Target: thioredoxin family protein from Actinomycetota.

Target sequence: MRIDLLHVADCPNLVVSRDRVVMALGRAGAAATVHEREVTTPEEAERSGMSGSPTILIDGLDPFRGAGPSLTCRLYRSGDTVEGAPPLDALIEAFTR

Starting binder sequence: QIVIIESEDYVRIFIFSNDKEARNKALKKVLKKYKDSTELLRIKEGFEKEGGINYYYVILRKKR

Modelled complex:
Amino acid sequence: MRIDLLHVADCPNLVVSRDRVVMALGRAGAAATVHEREVTTPEEAERSGMSGSPTILIDGLDPFRGAGPSLTCRLYRSGDTVEGAPPLDALIEAFTR
Amino acid sequence: QIVIIESEDYVRIFIFSNDKEARNKALKKVLKKYKDSTELLRIKEGFEKEGGINYYYVILRKKR
């Protein structure tokens, strides 16, 4: 399984997103290589499929269905809250489907 | 189970197992695999509380 963790320079949510991806993979019992990549231009966002920073791709597909290429901060919904990183429970589900 | 995180300058490796002997064996294999291409910065132990699983966390810096 290939996972891409796409982010902009100095993304404030990179560390928490990386941690959540790892813990979700550990919880799912999944072995994986995560390719953590910095995306710097609109053209790179379009080519990579980064729909705001950070974006997670599983085998090239966005499990959270991004709104289109973007270099802006991405928002993730978790019940009544909104945060800048994918929720742990949602990642676990995405890796176990 | 092994999770590898590759970035431009670093390789971060998590080795998940509650069997300490297996976890140590996997750690030795990982360190041998990256011996010539990286510099070892840190090895930590951790425990993922919700899943109840122990892990090693290895940080490697890529050589030029």

All structures and binding effects described here are computational predictions, not measurements.

## Candidate 1: I4M+S7E+F16S

In the I4M+S7E+F16S variant, predicted recognition of the target is far poorer than in the baseline, here the starting design. The variant cannot be placed reliably, so only the old contacts offer clues. Binder I4, on strand 1, makes backbone hydrogen bonds with target A32 and V34 and rests against T33. Loop residue S7 meets target E36, and F16, on strand 2, covers target helix residues V22 and G26. Serine would strip away that hydrophobic cover and E7 could repel E36, but neither effect is isolated.

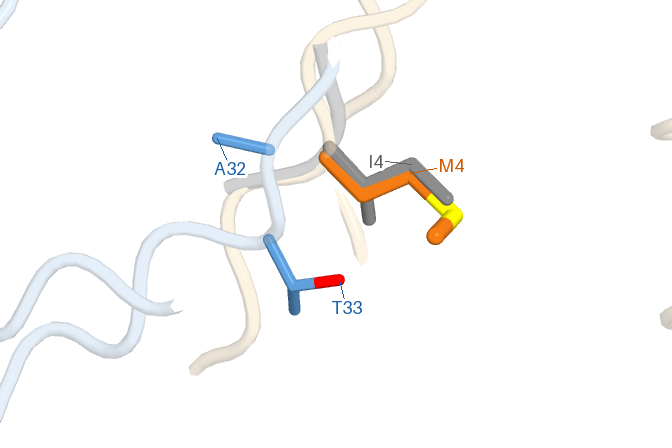
Binder edit I4M beside target A32 and T33, with the old side chain gray, the new one orange and target residues blue. Dashes in these pictures mark polar contacts in a single prediction; the text counts only contacts that most of the models share.

## Candidate 2: V3N+E6T+G51E

The V3N+E6T+G51E variant's modelled grip on the target is much looser than before. Again no dependable binding geometry emerges. In the baseline, strand 1 sets V3 against target L25 and pairs the E6 backbone with target V34 and E36, while loop residue G51 grazes target R27. A polar asparagine facing leucine is a plausible cost, though the other edits may contribute.

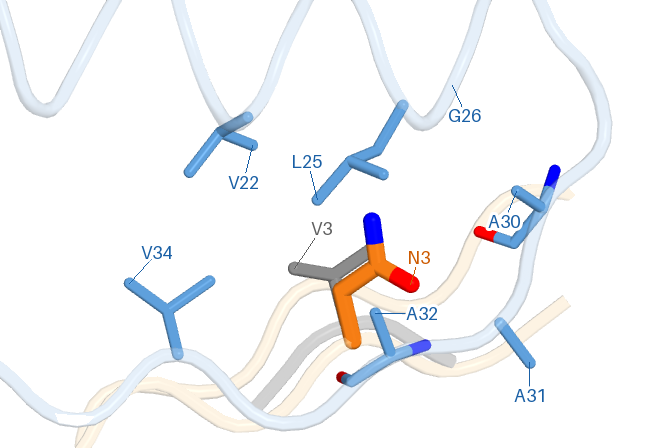
Binder edit V3N, overlaid on the baseline's pose, with target V22, L25, G26, A32 and V34.

## Candidate 3: Q1E

Relative to the baseline, Q1E is predicted to leave complex formation essentially unaffected. The binder's first residue keeps its contact with target G29 and now reaches A30 too. Neither loop residue offers a charged partner, which may explain the indifference to glutamate. The edit is not kept.

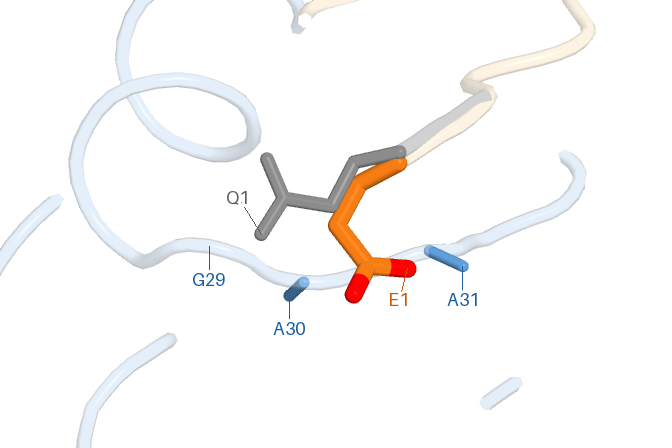
Binder edit Q1E beside target G29, A30 and A31.

## Candidate 4: E6K+F14M+G51E

With E6K+F14M+G51E, the design likely ranks far below the baseline as a binder. Its placement is too uncertain to give new contacts. The edits reverse a charge on the pairing strand and replace the strand 2 ring that lies against target V22 and M23. G51E also appears in candidate 2, making it suspect, but it has company both times.

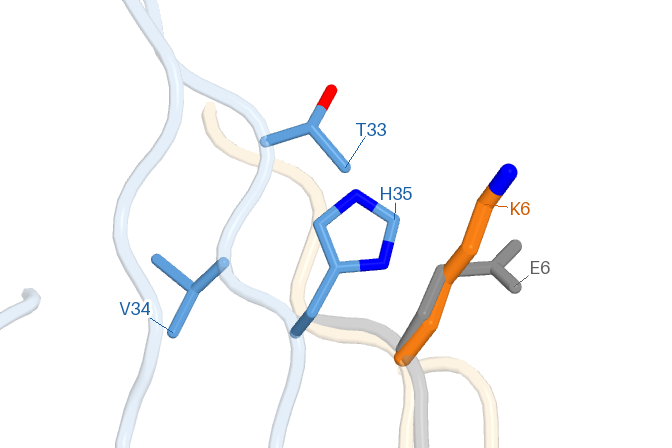
Binder edit E6K near target T33, V34 and H35.

## Candidate 5: I2L+V3L+I5V

In the I2L+V3L+I5V variant, computed recognition of the target is poorer than in the baseline. On strand 1, L3 adds target V22 to its L25 contact, while V5 trades V22 for E36. Binder positions 2 and 4 lose their backbone bonds to target A32, Q1 leaves target G29, and F14 leaves target M23. The start of the strand appears to peel away, perhaps because leucine favors strands less than the beta-branched residues it replaces.

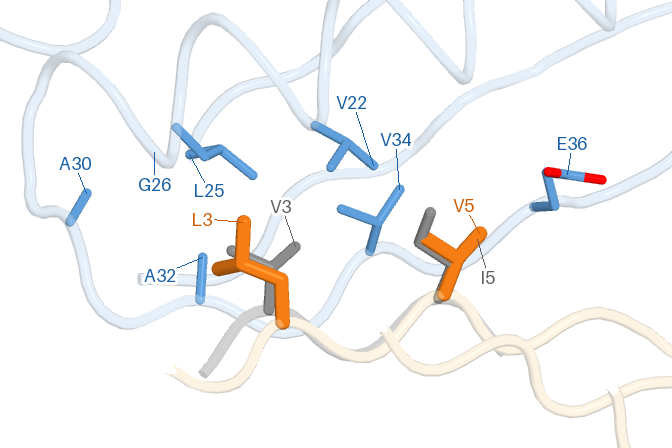
Binder edits I5V and V3L among target V22, L25, A32, V34 and E36.

## Candidate 6: E6T

The E6T variant's expected grip on the target is no tighter or looser than before. Threonine preserves the backbone bonds to target V34 and E36, which need no particular side chain, although binder I4 loses touch with target T33. E6T alone therefore seems unlikely to explain candidate 2. The baseline stays.

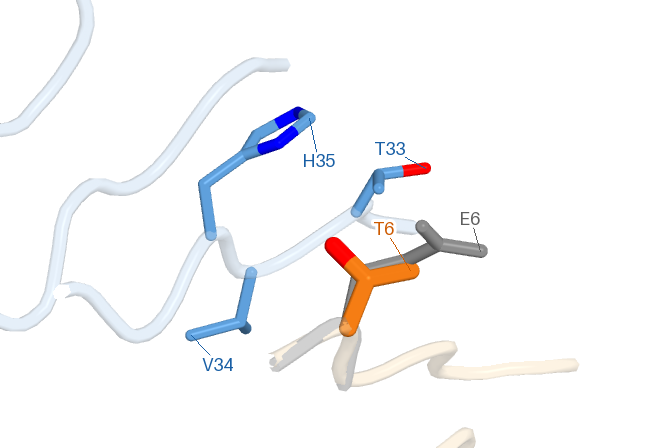
Binder edit E6T near target T33, V34 and H35.

## Candidate 7: I5V

Relative to the baseline, I5V is predicted to favor complex formation. Isoleucine contacts target R18, V22 and V34; valine keeps R18 and V34 and exchanges V22 for E36. Binder F16 also gains target M23. Valine is still beta-branched but one carbon smaller, which may let the binder's sheet settle better against the target helix. This points to I2L, V3L or the combination as the trouble in candidate 5. I5V enters the baseline.

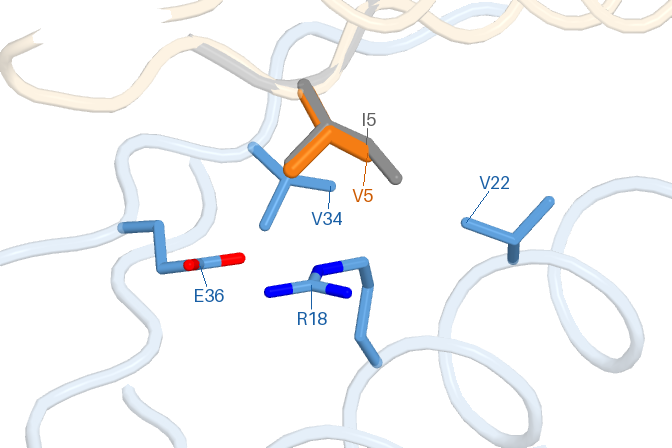
Binder edit I5V with target R18, V22, V34 and E36.

## Candidate 8: I4V+E48D+G52L

With I4V+E48D+G52L, the design likely ranks above the baseline as a binder. V4 retains the backbone bonds to target A32 and V34 and the T33 contact. On strand 3, the shorter D48 still meets target M23 and forms a salt bridge with R27. Position 52, on strand 4, has no lasting target contact before or after. Binder Q1 gives up hydrogen bonds to the backbone of target L25 and A30, and F14 leaves target M23. These contacts do not explain the gain, and no single edit can be credited. All three join the baseline.

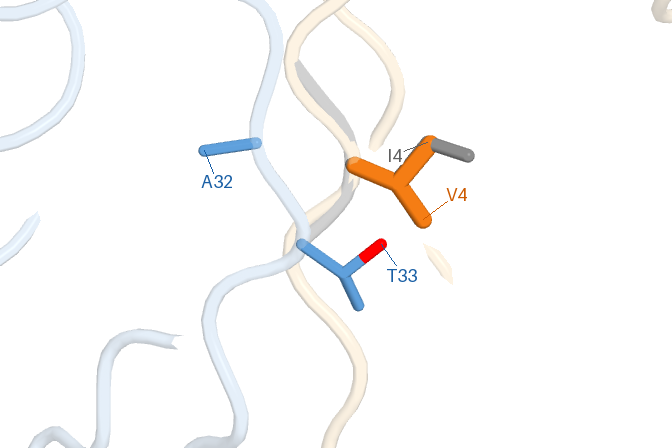
Binder edit I4V beside target A32 and T33.

## Candidate 9: Q1E+R12H+F16W

In the Q1E+R12H+F16W variant, predicted recognition of the target is much poorer than in the baseline. E1 stays by target G29, and W16 covers target V22, M23 and G26 as phenylalanine does. On strand 2, R12 lies against target R18 despite their like charges, whereas H12 only brushes it. Since Q1E alone is neutral in the starting design, the lost arginine contact or tryptophan's bulk is the likelier cause.

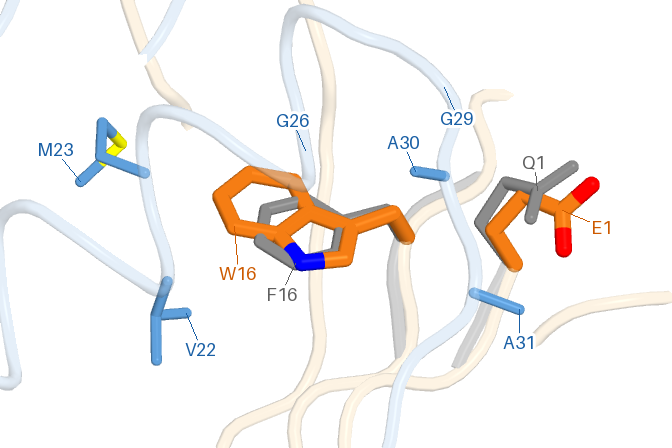
Binder edits F16W and Q1E with target V22, M23, G26, G29, A30 and A31.

## Candidate 10: F14Y

The F14Y variant's modelled grip on the target is about as tight as before. Tyrosine keeps the contact with target V22 and adds M23. The aromatic ring remains, and the extra hydroxyl apparently matters little. F14 stays in the baseline.

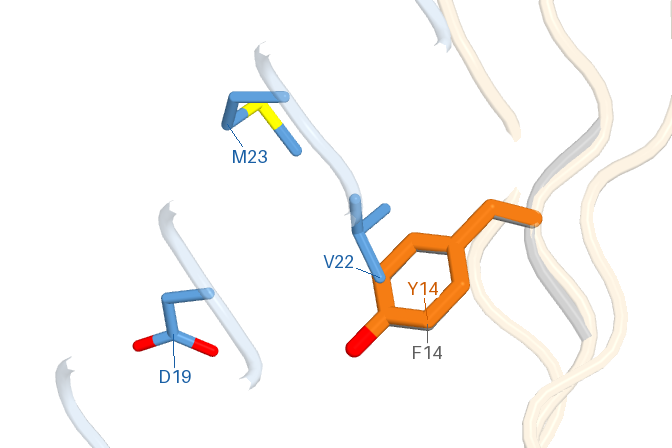
Binder edit F14Y near target D19, V22 and M23.

## Candidate 11: E50D

Relative to the baseline, E50D seems to leave predicted complex formation unaffected. Loop residue E50 forms a salt bridge with target R27, which the shorter aspartate scarcely reaches. The bridge appears dispensable, possibly because binder D48 also pairs with R27. The edit is not kept.

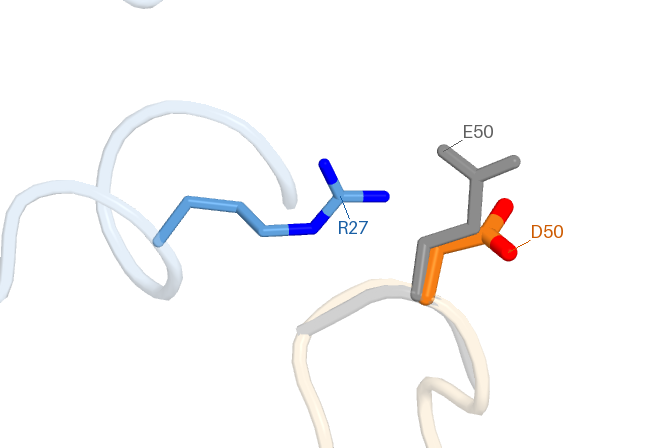
Binder edit E50D beside target R27.

## Candidate 12: E6D

With E6D, the design likely ranks alongside the baseline as a binder. Aspartate keeps both the charge and the backbone bonds to target V34 and E36. As with threonine, a shorter side chain seems to cost nothing here, and the baseline is unchanged.

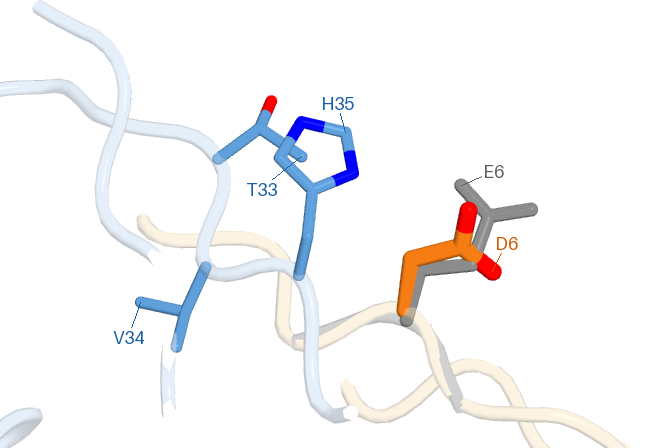
Binder edit E6D near target T33, V34 and H35.

## Candidate 13: V5I+E6R+Y55T

In the V5I+E6R+Y55T variant, computed recognition of the target is far poorer than in the baseline. I5 returns to target V22 and leaves E36, undoing candidate 7. R6 keeps its backbone pairing and adds target T33. On strand 4, threonine loses the tyrosine's contact with target M23, and binder F16 and D48 also part from M23. Binder Q1 regains its bonds to the target backbone, to no evident benefit. The reversion and the uncovered methionine may both contribute, as may the positive charge at position 6.

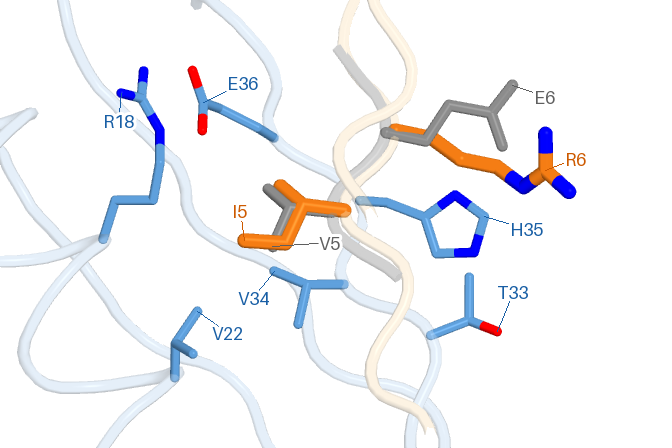
Binder edits V5I and E6R with target R18, V22, T33, V34, H35 and E36.

## Candidate 14: V4R+S7N+D48Y

The V4R+S7N+D48Y variant's predicted grip on the target is far looser than before. Yet hydrogen bonds appear from R4 to target T33, N7 to target E36, Y48 to the target M23 backbone, and Q1 to the target L25 and A30 backbone. Binder V3 also reaches target V22. Tyrosine, however, forfeits the salt bridge to target R27, and arginine replaces a strand-favoring valine. Those costs may outweigh the new bonds, which must compete with water.

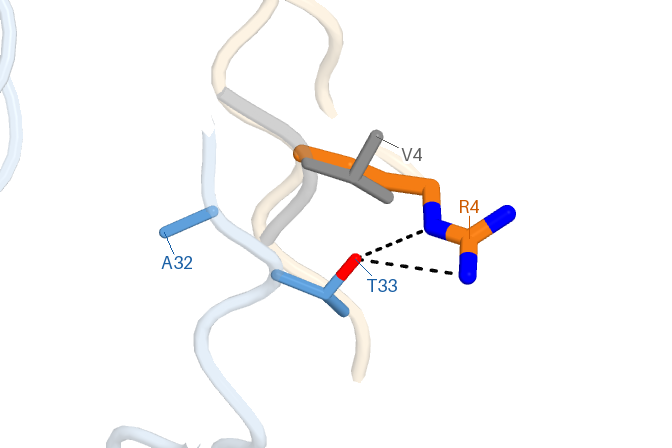
Binder edit V4R beside target A32 and T33.

## Candidate 15: E6L+E8L+G51V

Relative to the baseline, E6L+E8L+G51V is expected to leave complex formation roughly unaffected. L6 keeps the backbone pairing and adds target T33, while loop position 8 loses its faint contact with target E36. V51 and binder E50 now lean on target R27, and binder F16 slips off target M23. The added hydrophobic surface brings no apparent net benefit, so none of these edits is kept.

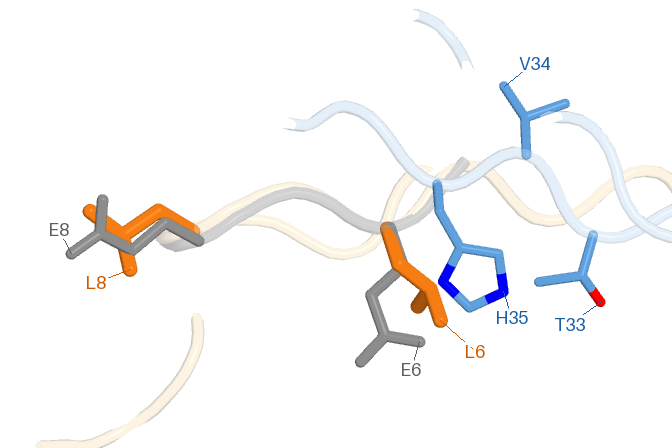
Binder edits E6L and E8L with target T33, V34 and H35.

## Candidate 16: S7V+E8D+E50D

With S7V+E8D+E50D, the design likely ranks well below the baseline as a binder. V7 still meets target E36, D8 loses its glancing contact with it, and binder V5 leaves target R18. D50 again gives up the bridge to target R27, a loss that is harmless alone. Suspicion therefore falls on the loop after strand 1, where valine may suit the turn or the acidic E36 less well than serine.

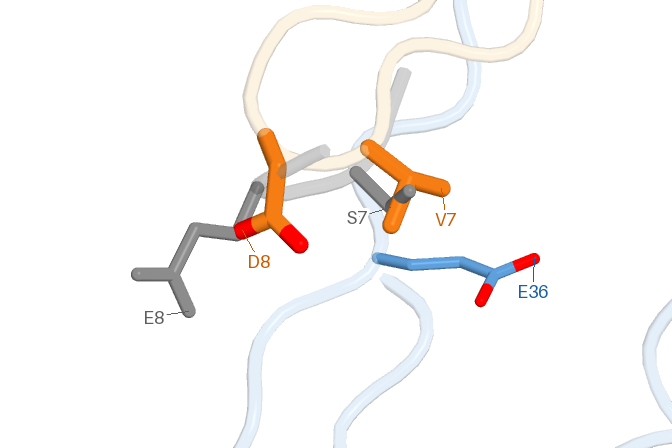
Binder edits S7V and E8D near target E36.

## Final design and target preferences

The best predicted binder is candidate 8, which carries I4V+I5V+E48D+G52L relative to the start and has a confidently modelled interface.

Final sequence: QIVVVESEDYVRIFIFSNDKEARNKALKKVLKKYKDSTELLRIKEGFDKEGLINYYYVILRKKR

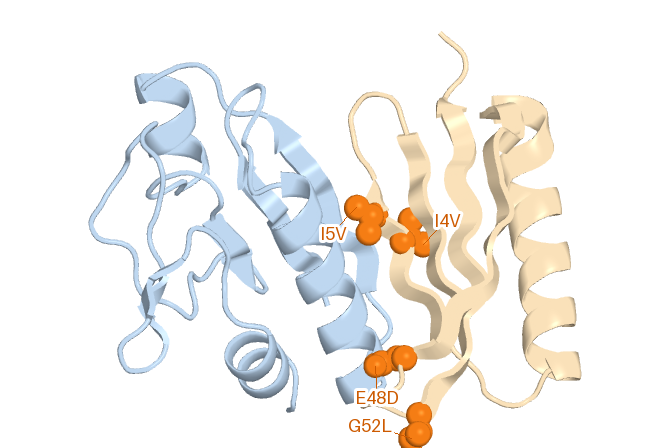
The final complex, with the target pale blue, the binder pale orange and side chains that differ from the start as orange spheres.

The predictions favor a binder strand whose positions 2, 4 and 6 pair by backbone with target A32, V34 and E36. Beta-branched hydrophobic residues suit positions 2 to 5, and valine over isoleucine at 5 is the only individually isolated gain. Position 6 accepts glutamate, aspartate, threonine and apparently leucine.

Against the target helix, the favored design places aromatic rings at 14, 16 and 55 over V22, M23 and G26, with phenylalanine or tyrosine at 14. It also keeps R12 against target R18 and an acid at 48 facing target R27, while the salt bridge from 50 looks optional.

The predictions counsel against asparagine at 3, positive charges at 4 or 6, replacing S7 or R12, resizing F16 or Y55, methionine at 14, tyrosine at 48 and glutamate at 51. Each appears only in combined edits, so these warnings are tentative. Extra hydrogen bonds or contacts do not by themselves signal stronger predicted binding.